User: The target is a carrier domain-containing protein from Chryseobacterium sp. JM1.

Target sequence: MIPSFYVELENIPLTHNGKIDREKLPEISSSDLIKKEYIAPTTDLEKQLVEIWEEILGIGNIGITDNFFELGGNSMNVIRIIGEIQNKMGKLINVGTFLEAPTITELVLVINTLDSGEKKVFKTII

Starting nanobody, numbered sequentially along the chain: EVQLQASGGGLVQAGGSLRLSCAASRSIDAFLIYGWYRQAPGKQRELVASINIDNLAFYPDSVKGRFAISRDNAENTVYLQMNSLKPEDTAVYYCNTISNNFEEFWGQGTQVTVSS

Backbone model:
Amino acid sequence: MIPSFYVELENIPLTHNGKIDREKLPEISSSDLIKKEYIAPTTDLEKQLVEIWEEILGIGNIGITDNFFELGGNSMNVIRIIGEIQNKMGKLINVGTFLEAPTITELVLVINTLDSGEKKVFKTII
Amino acid sequence: EVQLQASGGGLVQAGGSLRLSCAASRSIDAFLIYGWYRQAPGKQRELVASINIDNLAFYPDSVKGRFAISRDNAENTVYLQMNSLKPEDTAVYYCNTISNNFEEFWGQGTQVTVSS
Repeated sequence: MIPSFYVELENIPLTHNGKIDREKLPEISSSDLIKKEYIAPTTDLEKQLVEIWEEILGIGNIGITDNFFELGGNSMNVIRIIGEIQNKMGKLINVGTFLEAPTITELVLVINTLDSGEKKVFKTII
Repeated sequence: EVQLQASGGGLVQAGGSLRLSCAASRSIDAFLIYGWYRQAPGKQRELVASINIDNLAFYPDSVKGRFAISRDNAENTVYLQMNSLKPEDTAVYYCNTISNNFEEFWGQGTQVTVSS
């Protein structure tokens, strides 16, 4: 089994002006950062989200724990990503929710929460 | 802080057109993005158009080619031109804006009803 290391964030740290406060994010040693610096997508949803982000940001090799804003994402990029998720998945993610979930791993959790049990919930309602 | 007032909704026959207006209480150059959203009864709210300060626009596939968003800085107003309307376009339409620090401001909705 490949060892993995994850950091849970209780709150998204923001500055007084509402920007992400990078100094309050947990710091991880350089050896841990190597394992977290690139984590490839494995599920279909993760792969779809990486594809969307890569097209809109114009960069490749996006890992599922990479922070959208550290990759250079801006507010129009957020809108385009939200719009493409709506196009392909029929779900609307608010900009405020995206700010609280700026990695693909976190965004997967948000999308699954909207499903309230994902495929079973869709089958039951439809 | 901004107050948004959406207007221009109404009843229209399928194939018809409407123009919605989103009047802002201050200069629309102060914000990064304006958007139009809609929500039909029992459905999730959905994005239908957005425009940034550089007039770069986004449309989802469901309305692309039929809807056009625009800005009028002199009138502090963002418009949604809706053409070739279909019964499935029936919804309450909302406008919003997003500030540089990602604060969202929403207007009250305006009802659009498209009869077959």

Advisor: All the structures and binding outcomes here are computational predictions, and none has been measured.

User: The first step changes the binder by L32F and S50T. True or false: this variant binds the target less tightly than the starting design does.

Advisor: True, it is predicted to bind less tightly. Beforehand, L32 in CDR1 just brushes target S75, and S50 in CDR2 grazes target M76 and I79. Both replacements are larger, so crowding is possible, but the variant has no reliable pose and neither change can be singled out. The starting design remains the current lead.

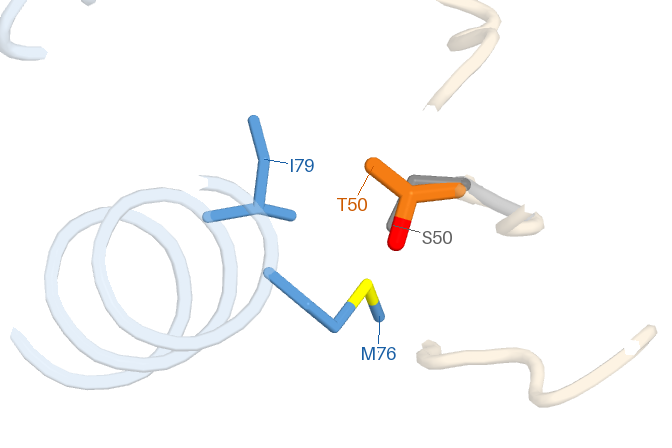
S50T overlaid on the earlier pose near target M76 and I79, with the old side chain gray, the new one orange and target residues blue. Only one of the repeated predictions is pictured each time, with dashes for its possible hydrogen bonds; the text goes by what most predictions agree on, which may be fewer bonds.

User: Is binding impaired by F102W?

Advisor: Not at all; predicted binding is enhanced. In CDR3, F102 rests against target F69, S75 and L99. Tryptophan keeps the last two and trades target F69 for V78 and V95, so its broader ring may cover this mostly hydrophobic patch better. Elsewhere, binder F58 gains target I79, while binder I33, I98 and E104 lose their packing against target M76, I79 and V95, respectively. F102W is carried forward.

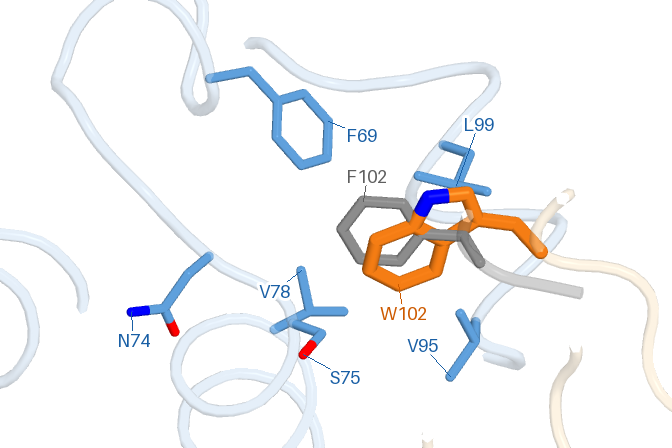
F102W among target F69, N74, S75, V78, V95 and L99.

User: Should I expect W102L to leave binding intact, or change it?

Advisor: Expect it to change, much for the worse. W102 spans target S75, V78, V95 and L99, whereas the leucine variant cannot be placed on the target with confidence. Leucine is hydrophobic too, which suggests that this patch also needs a large, flat surface. W102 stays.

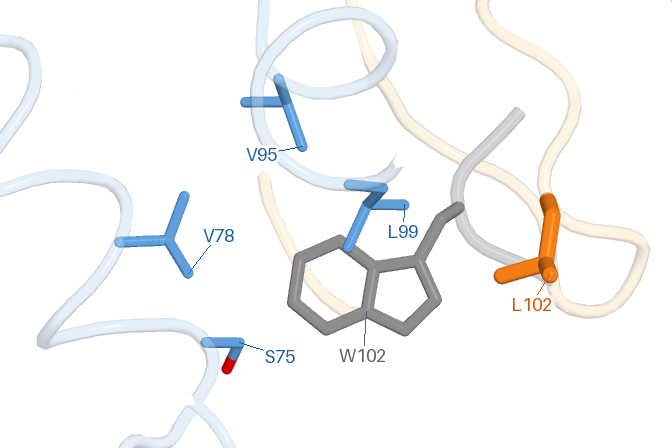
W102L overlaid on the earlier pose, with target S75, V78, V95 and L99.

User: Tighter or looser binding after N52D with E104T?

Advisor: Neither, really, in the prediction. In CDR2, N52 packs against target M76, which aspartate only skims. In CDR3, E104 lightly touches target N94, V95 and G96, and the shorter threonine reaches only V95. Meanwhile binder I33 regains target M76 and binder W102 picks up target F69, so small gains may offset small losses. Neither change is kept.

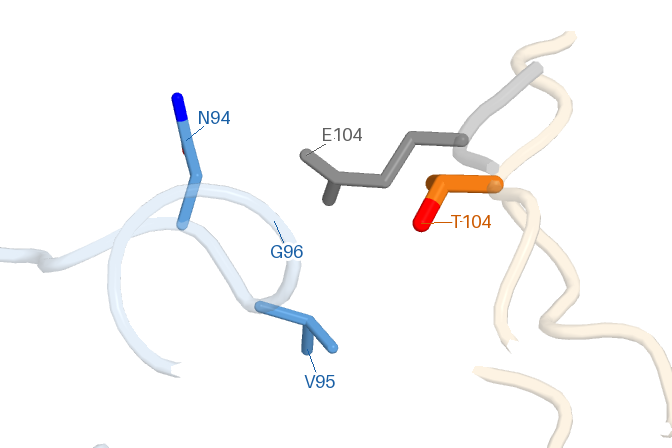
E104T beside target N94, V95 and G96.

User: What verdict would you give E104L for binding the target?

Advisor: Strongly unfavourable; predicted binding falls a long way. Glutamate makes only glancing contact with target N94, V95 and G96, yet leucine leaves no dependable pose. Those contacts don't explain so large a drop. Since threonine is tolerated alongside N52D, the position may prefer a polar side chain. E104 stays.

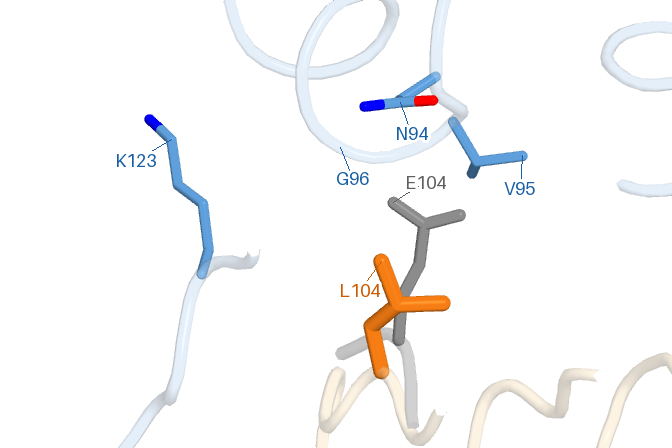
E104L overlaid on the earlier pose, with target N94, V95, G96 and K123.

User: Is N52D with I98L an upgrade?

Advisor: Yes, a predicted upgrade. Binder position 52 lies against target M76 before and after, and position 98 in CDR3 likewise keeps target V95, so the contacts offer no clear explanation. Leucine branches farther from the backbone than isoleucine and may fit more comfortably, but neither change is tested alone. Both join the current lead.

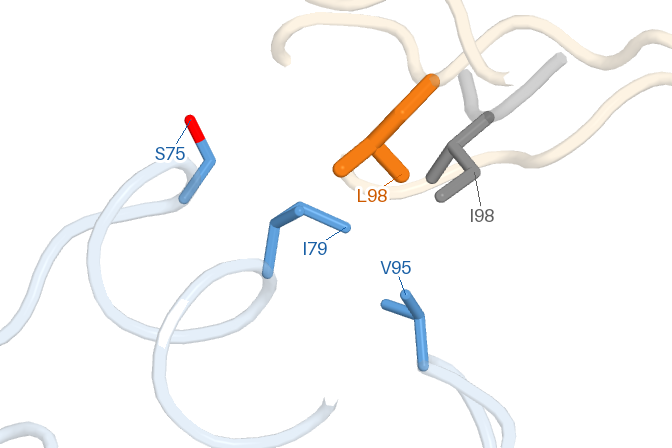
I98L near target S75, I79 and V95.

User: True or false: the variant with W102T and E104F binds less tightly than the current lead does.

Advisor: True, it is predicted to bind far less tightly. In the current lead, W102 covers target F69, N74, S75, V78, V95 and L99, and binder E104 sits against target V95. The variant has no trustworthy pose. Losing the broad ring and replacing a polar side chain with a hydrophobic one each echo an earlier setback, though their shares here are unknown. Both are dropped.

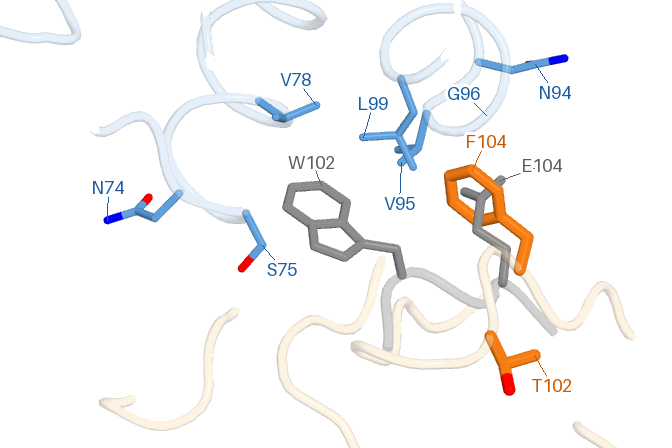
W102T and E104F overlaid on the earlier pose, with target N74, S75, V78, N94, V95, G96 and L99.

User: Is binding impaired by S50F with L56I?

Advisor: Yes, modelled binding is impaired. Both sit in CDR2. S50 only grazes target M76 and I79, while phenylalanine presses against target I79 and R80. The faint contact at binder position 56 moves from target M76 to R80. Binder L98 also shifts from target V95 to I79, and binder I33 loses target S75, so the new packing may come at the cost of the existing fit. The current lead stands.

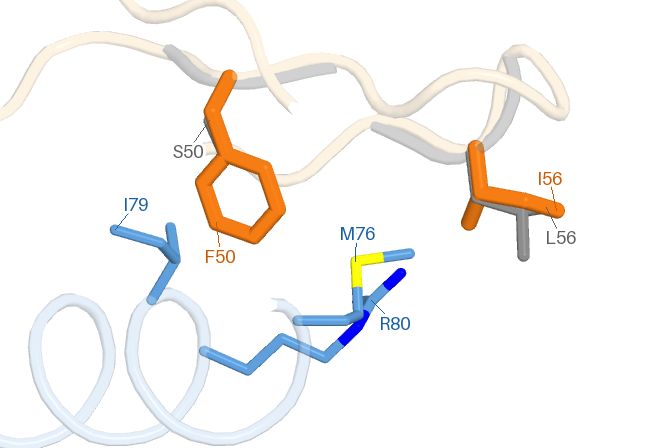
S50F and L56I near target M76, I79 and R80, with the old binder overlaid on the new pose.

User: Should I expect W102I to leave binding intact, or change it?

Advisor: Change it, for the worse, according to the prediction. Of the whole target patch under the tryptophan, isoleucine holds on to L99 alone. A compact, branched side chain apparently cannot bridge the surface that the indole ring covers. W102 is retained.

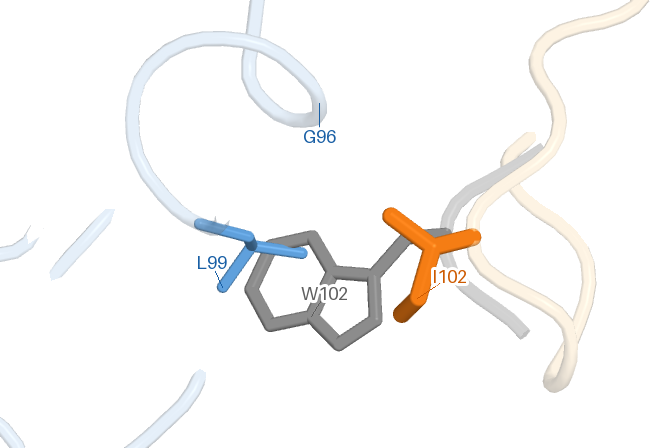
W102I near target G96 and L99, with the old binder overlaid on the new pose.

User: Tighter or looser binding after D52N with W102L?

Advisor: Much looser, as computed. The current lead has D52 against target M76 and W102 across its broad patch, while the variant yields no convincing pose. W102L alone causes a similar fall in an earlier lead, making it the likelier cause, though D52N may contribute. Neither is adopted.

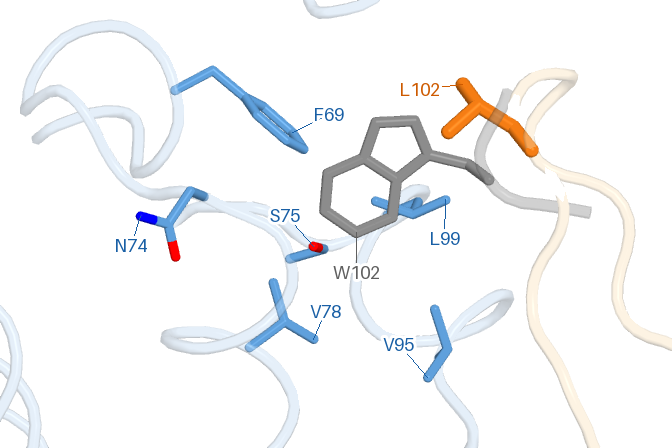
W102L overlaid on the earlier pose, with target F69, N74, S75, V78, V95 and L99.

User: What verdict would you give F58H?

Advisor: Unfavourable; predicted binding goes down. F58 in CDR2 lies against target R80 and G83, and histidine exchanges both for target E84. Glycine leaves a shallow opening on a helix, which a phenyl ring probably covers better than the smaller, more polar imidazole. F58 stays.

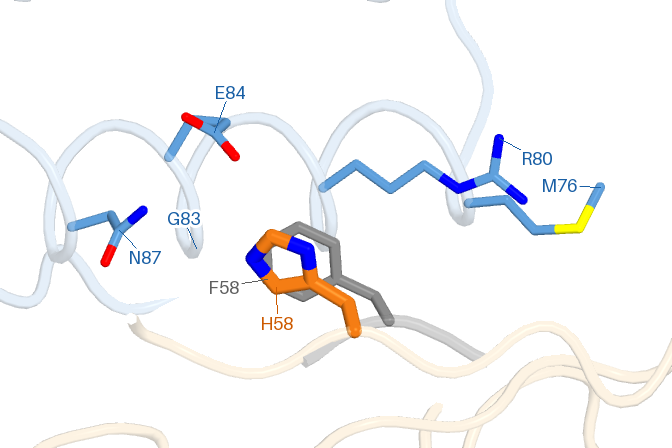
F58H with target M76, R80, G83, E84 and N87.

User: Is L32V with S50R an upgrade?

Advisor: No, a large predicted downgrade. Binder L32 and S50 have only marginal contacts, the first with target S75 and the second with target M76 and I79, and the variant cannot be reliably positioned. Arginine would bring bulk and positive charge near hydrophobic residues and target R80. Every larger residue tried at binder position 50 fares worse, which suggests limited room, but each comes with a second change. Both changes are discarded.

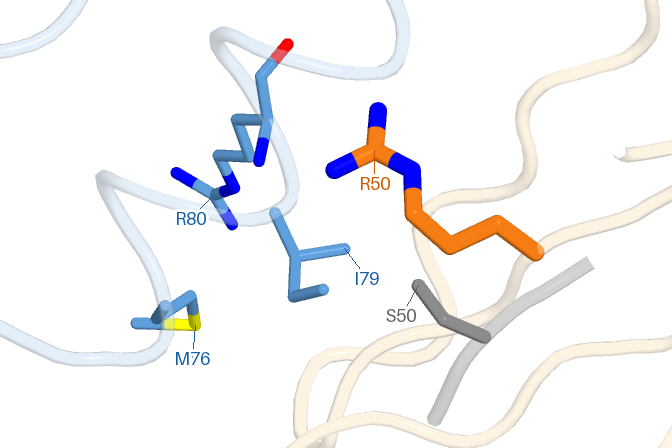
S50R beside target M76, I79 and R80.

User: True or false: the L56D variant binds less tightly than the current lead does.

Advisor: False; it is predicted to bind more tightly. Leucine at this CDR2 position only brushes target M76. Aspartate keeps that light touch and adds another with target R80. Its negative charge may complement the arginine, although no salt bridge is evident, and it replaces a hydrophobic side chain that does little packing on the target. L56D is carried forward.

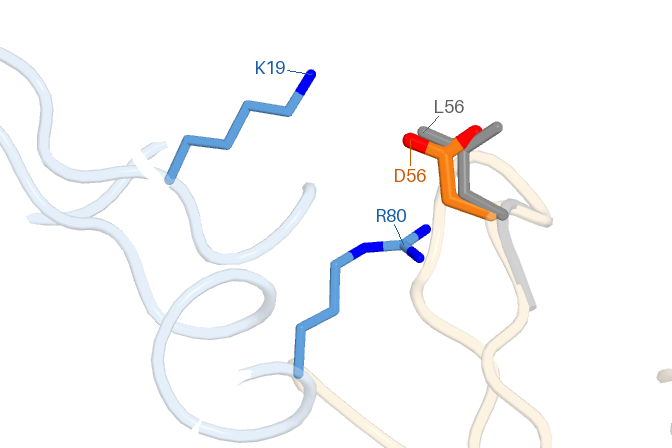
L56D near target K19 and R80, with the old binder overlaid on the new pose.

User: Is binding impaired by F58Y?

Advisor: No, it's predicted to be preserved. Tyrosine keeps the ring against target R80 and G83 and also reaches target I79. It adds hydrogen bonds to the target's backbone at G83 and E84 and to the side chains of target E84 and N87. These bring no clear gain, perhaps because the polar groups must give up bonds to water to form them. The current lead keeps F58.

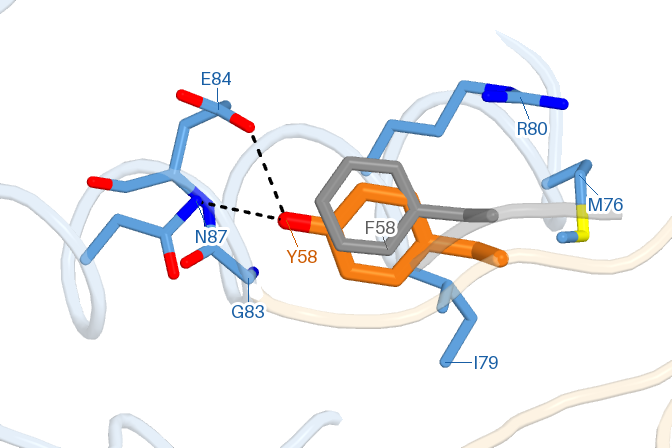
F58Y with target M76, I79, R80, G83, E84 and N87.

User: Should I expect D54L to leave binding intact, or change it?

Advisor: Expect a change for the worse. Neither residue at this CDR2 position touches the target consistently, so direct contacts don't account for it. Aspartate might support the loop's shape or contribute longer-range attraction. D54 stays.

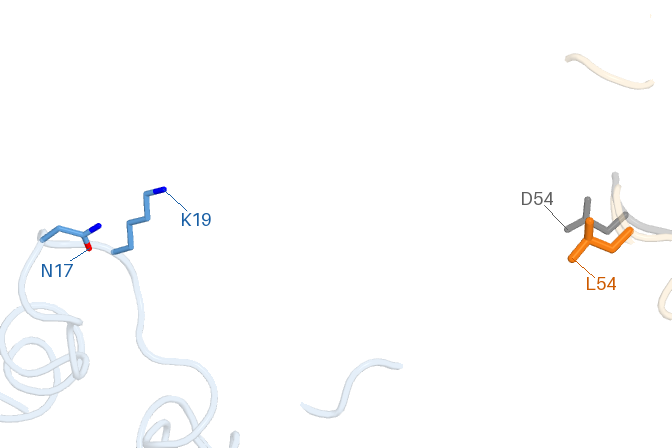
D54L with target N17 and K19.

User: Tighter or looser binding after L32F with I33L?

Advisor: Looser, in the prediction. In CDR1, position 32 skims target S75 either way. Binder I33 packs against target S75, M76 and I79, and leucine loses M76. That loss or the added bulk of phenylalanine could matter, but the pair doesn't separate them. Neither is kept.

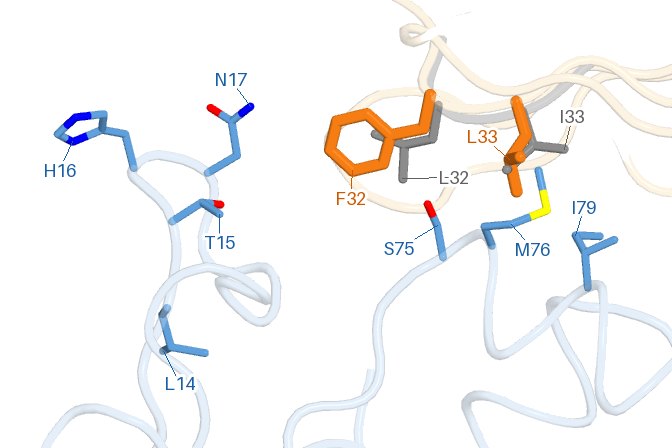
I33L and L32F with target L14, T15, H16, N17, S75, M76 and I79.

User: What verdict would you give D29S?

Advisor: Neutral; computed binding is flat. This CDR1 position makes no lasting contact with the target as either aspartate or serine, and its charge seems to matter little. The current lead is unchanged.

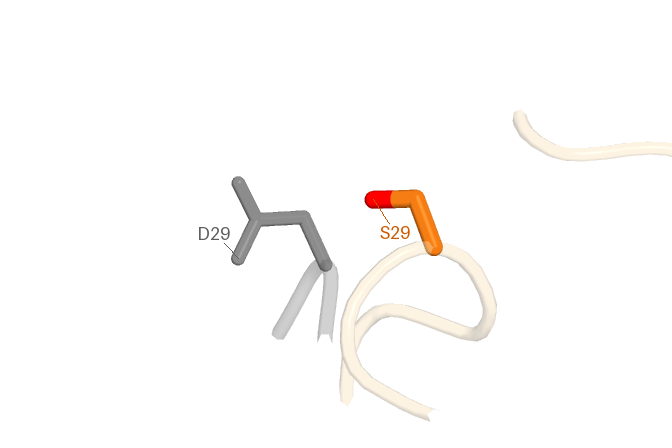
D29S, with no target residue close enough to be drawn.

User: Is I33V an upgrade?

Advisor: No, more of a sidegrade, as modelled. Valine, one carbon smaller, keeps target S75 and I79 but gives up M76. That contact therefore looks dispensable, and its loss alone is unlikely to explain the result for L32F with I33L. I33 is retained.

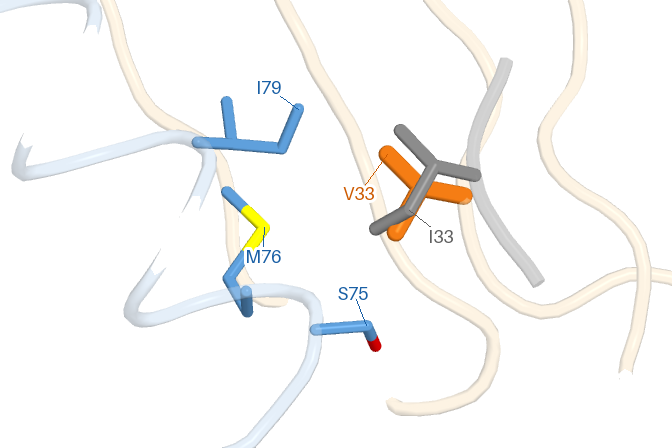
I33V against target S75, M76 and I79.

User: Which design comes out best overall?

Advisor: The one carrying N52D, L56D, I98L and F102W. It is predicted to bind far better than the starting design, and its interface is modelled with confidence.

Final sequence: EVQLQASGGGLVQAGGSLRLSCAASRSIDAFLIYGWYRQAPGKQRELVASIDIDNDAFYPDSVKGRFAISRDNAENTVYLQMNSLKPEDTAVYYCNTLSNNWEEFWGQGTQVTVSS

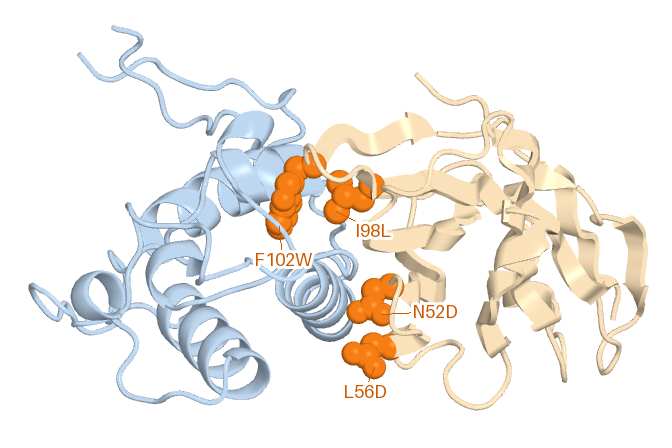
The whole final complex, with the target pale blue, the binder pale orange and the side chains that differ from the start as orange spheres.

User: What does this target want from a binder?

Advisor: Most clearly, the predictions favour a large aromatic side chain at binder position 102, where tryptophan covers target F69, N74, S75, V78, V95 and L99. Nearby, binder L98 and E104 meet target V95, and position 104 appears to prefer a polar residue. Position 33 suits isoleucine or valine against target S75 and I79, and position 58 suits phenylalanine or tyrosine over target R80 and G83.

In CDR2, they favour aspartate over leucine at 54 and 56. Binder D52 lies against target M76, though its benefit is seen only together with L98. The final model also has binder Y37 and R45 in the framework against target L92, and backbone hydrogen bonds linking binder L47, A57 and D61 to target Q86, R80 and N87, respectively. No step tests those positions.

The predictions argue against smaller side chains at binder position 102, leucine at 104, histidine at 58 and, less certainly, anything larger than serine at 50. They favour close fit over simply adding contacts, since the variants with extra packing at 50 or extra hydrogen bonds at 58 show no predicted gain.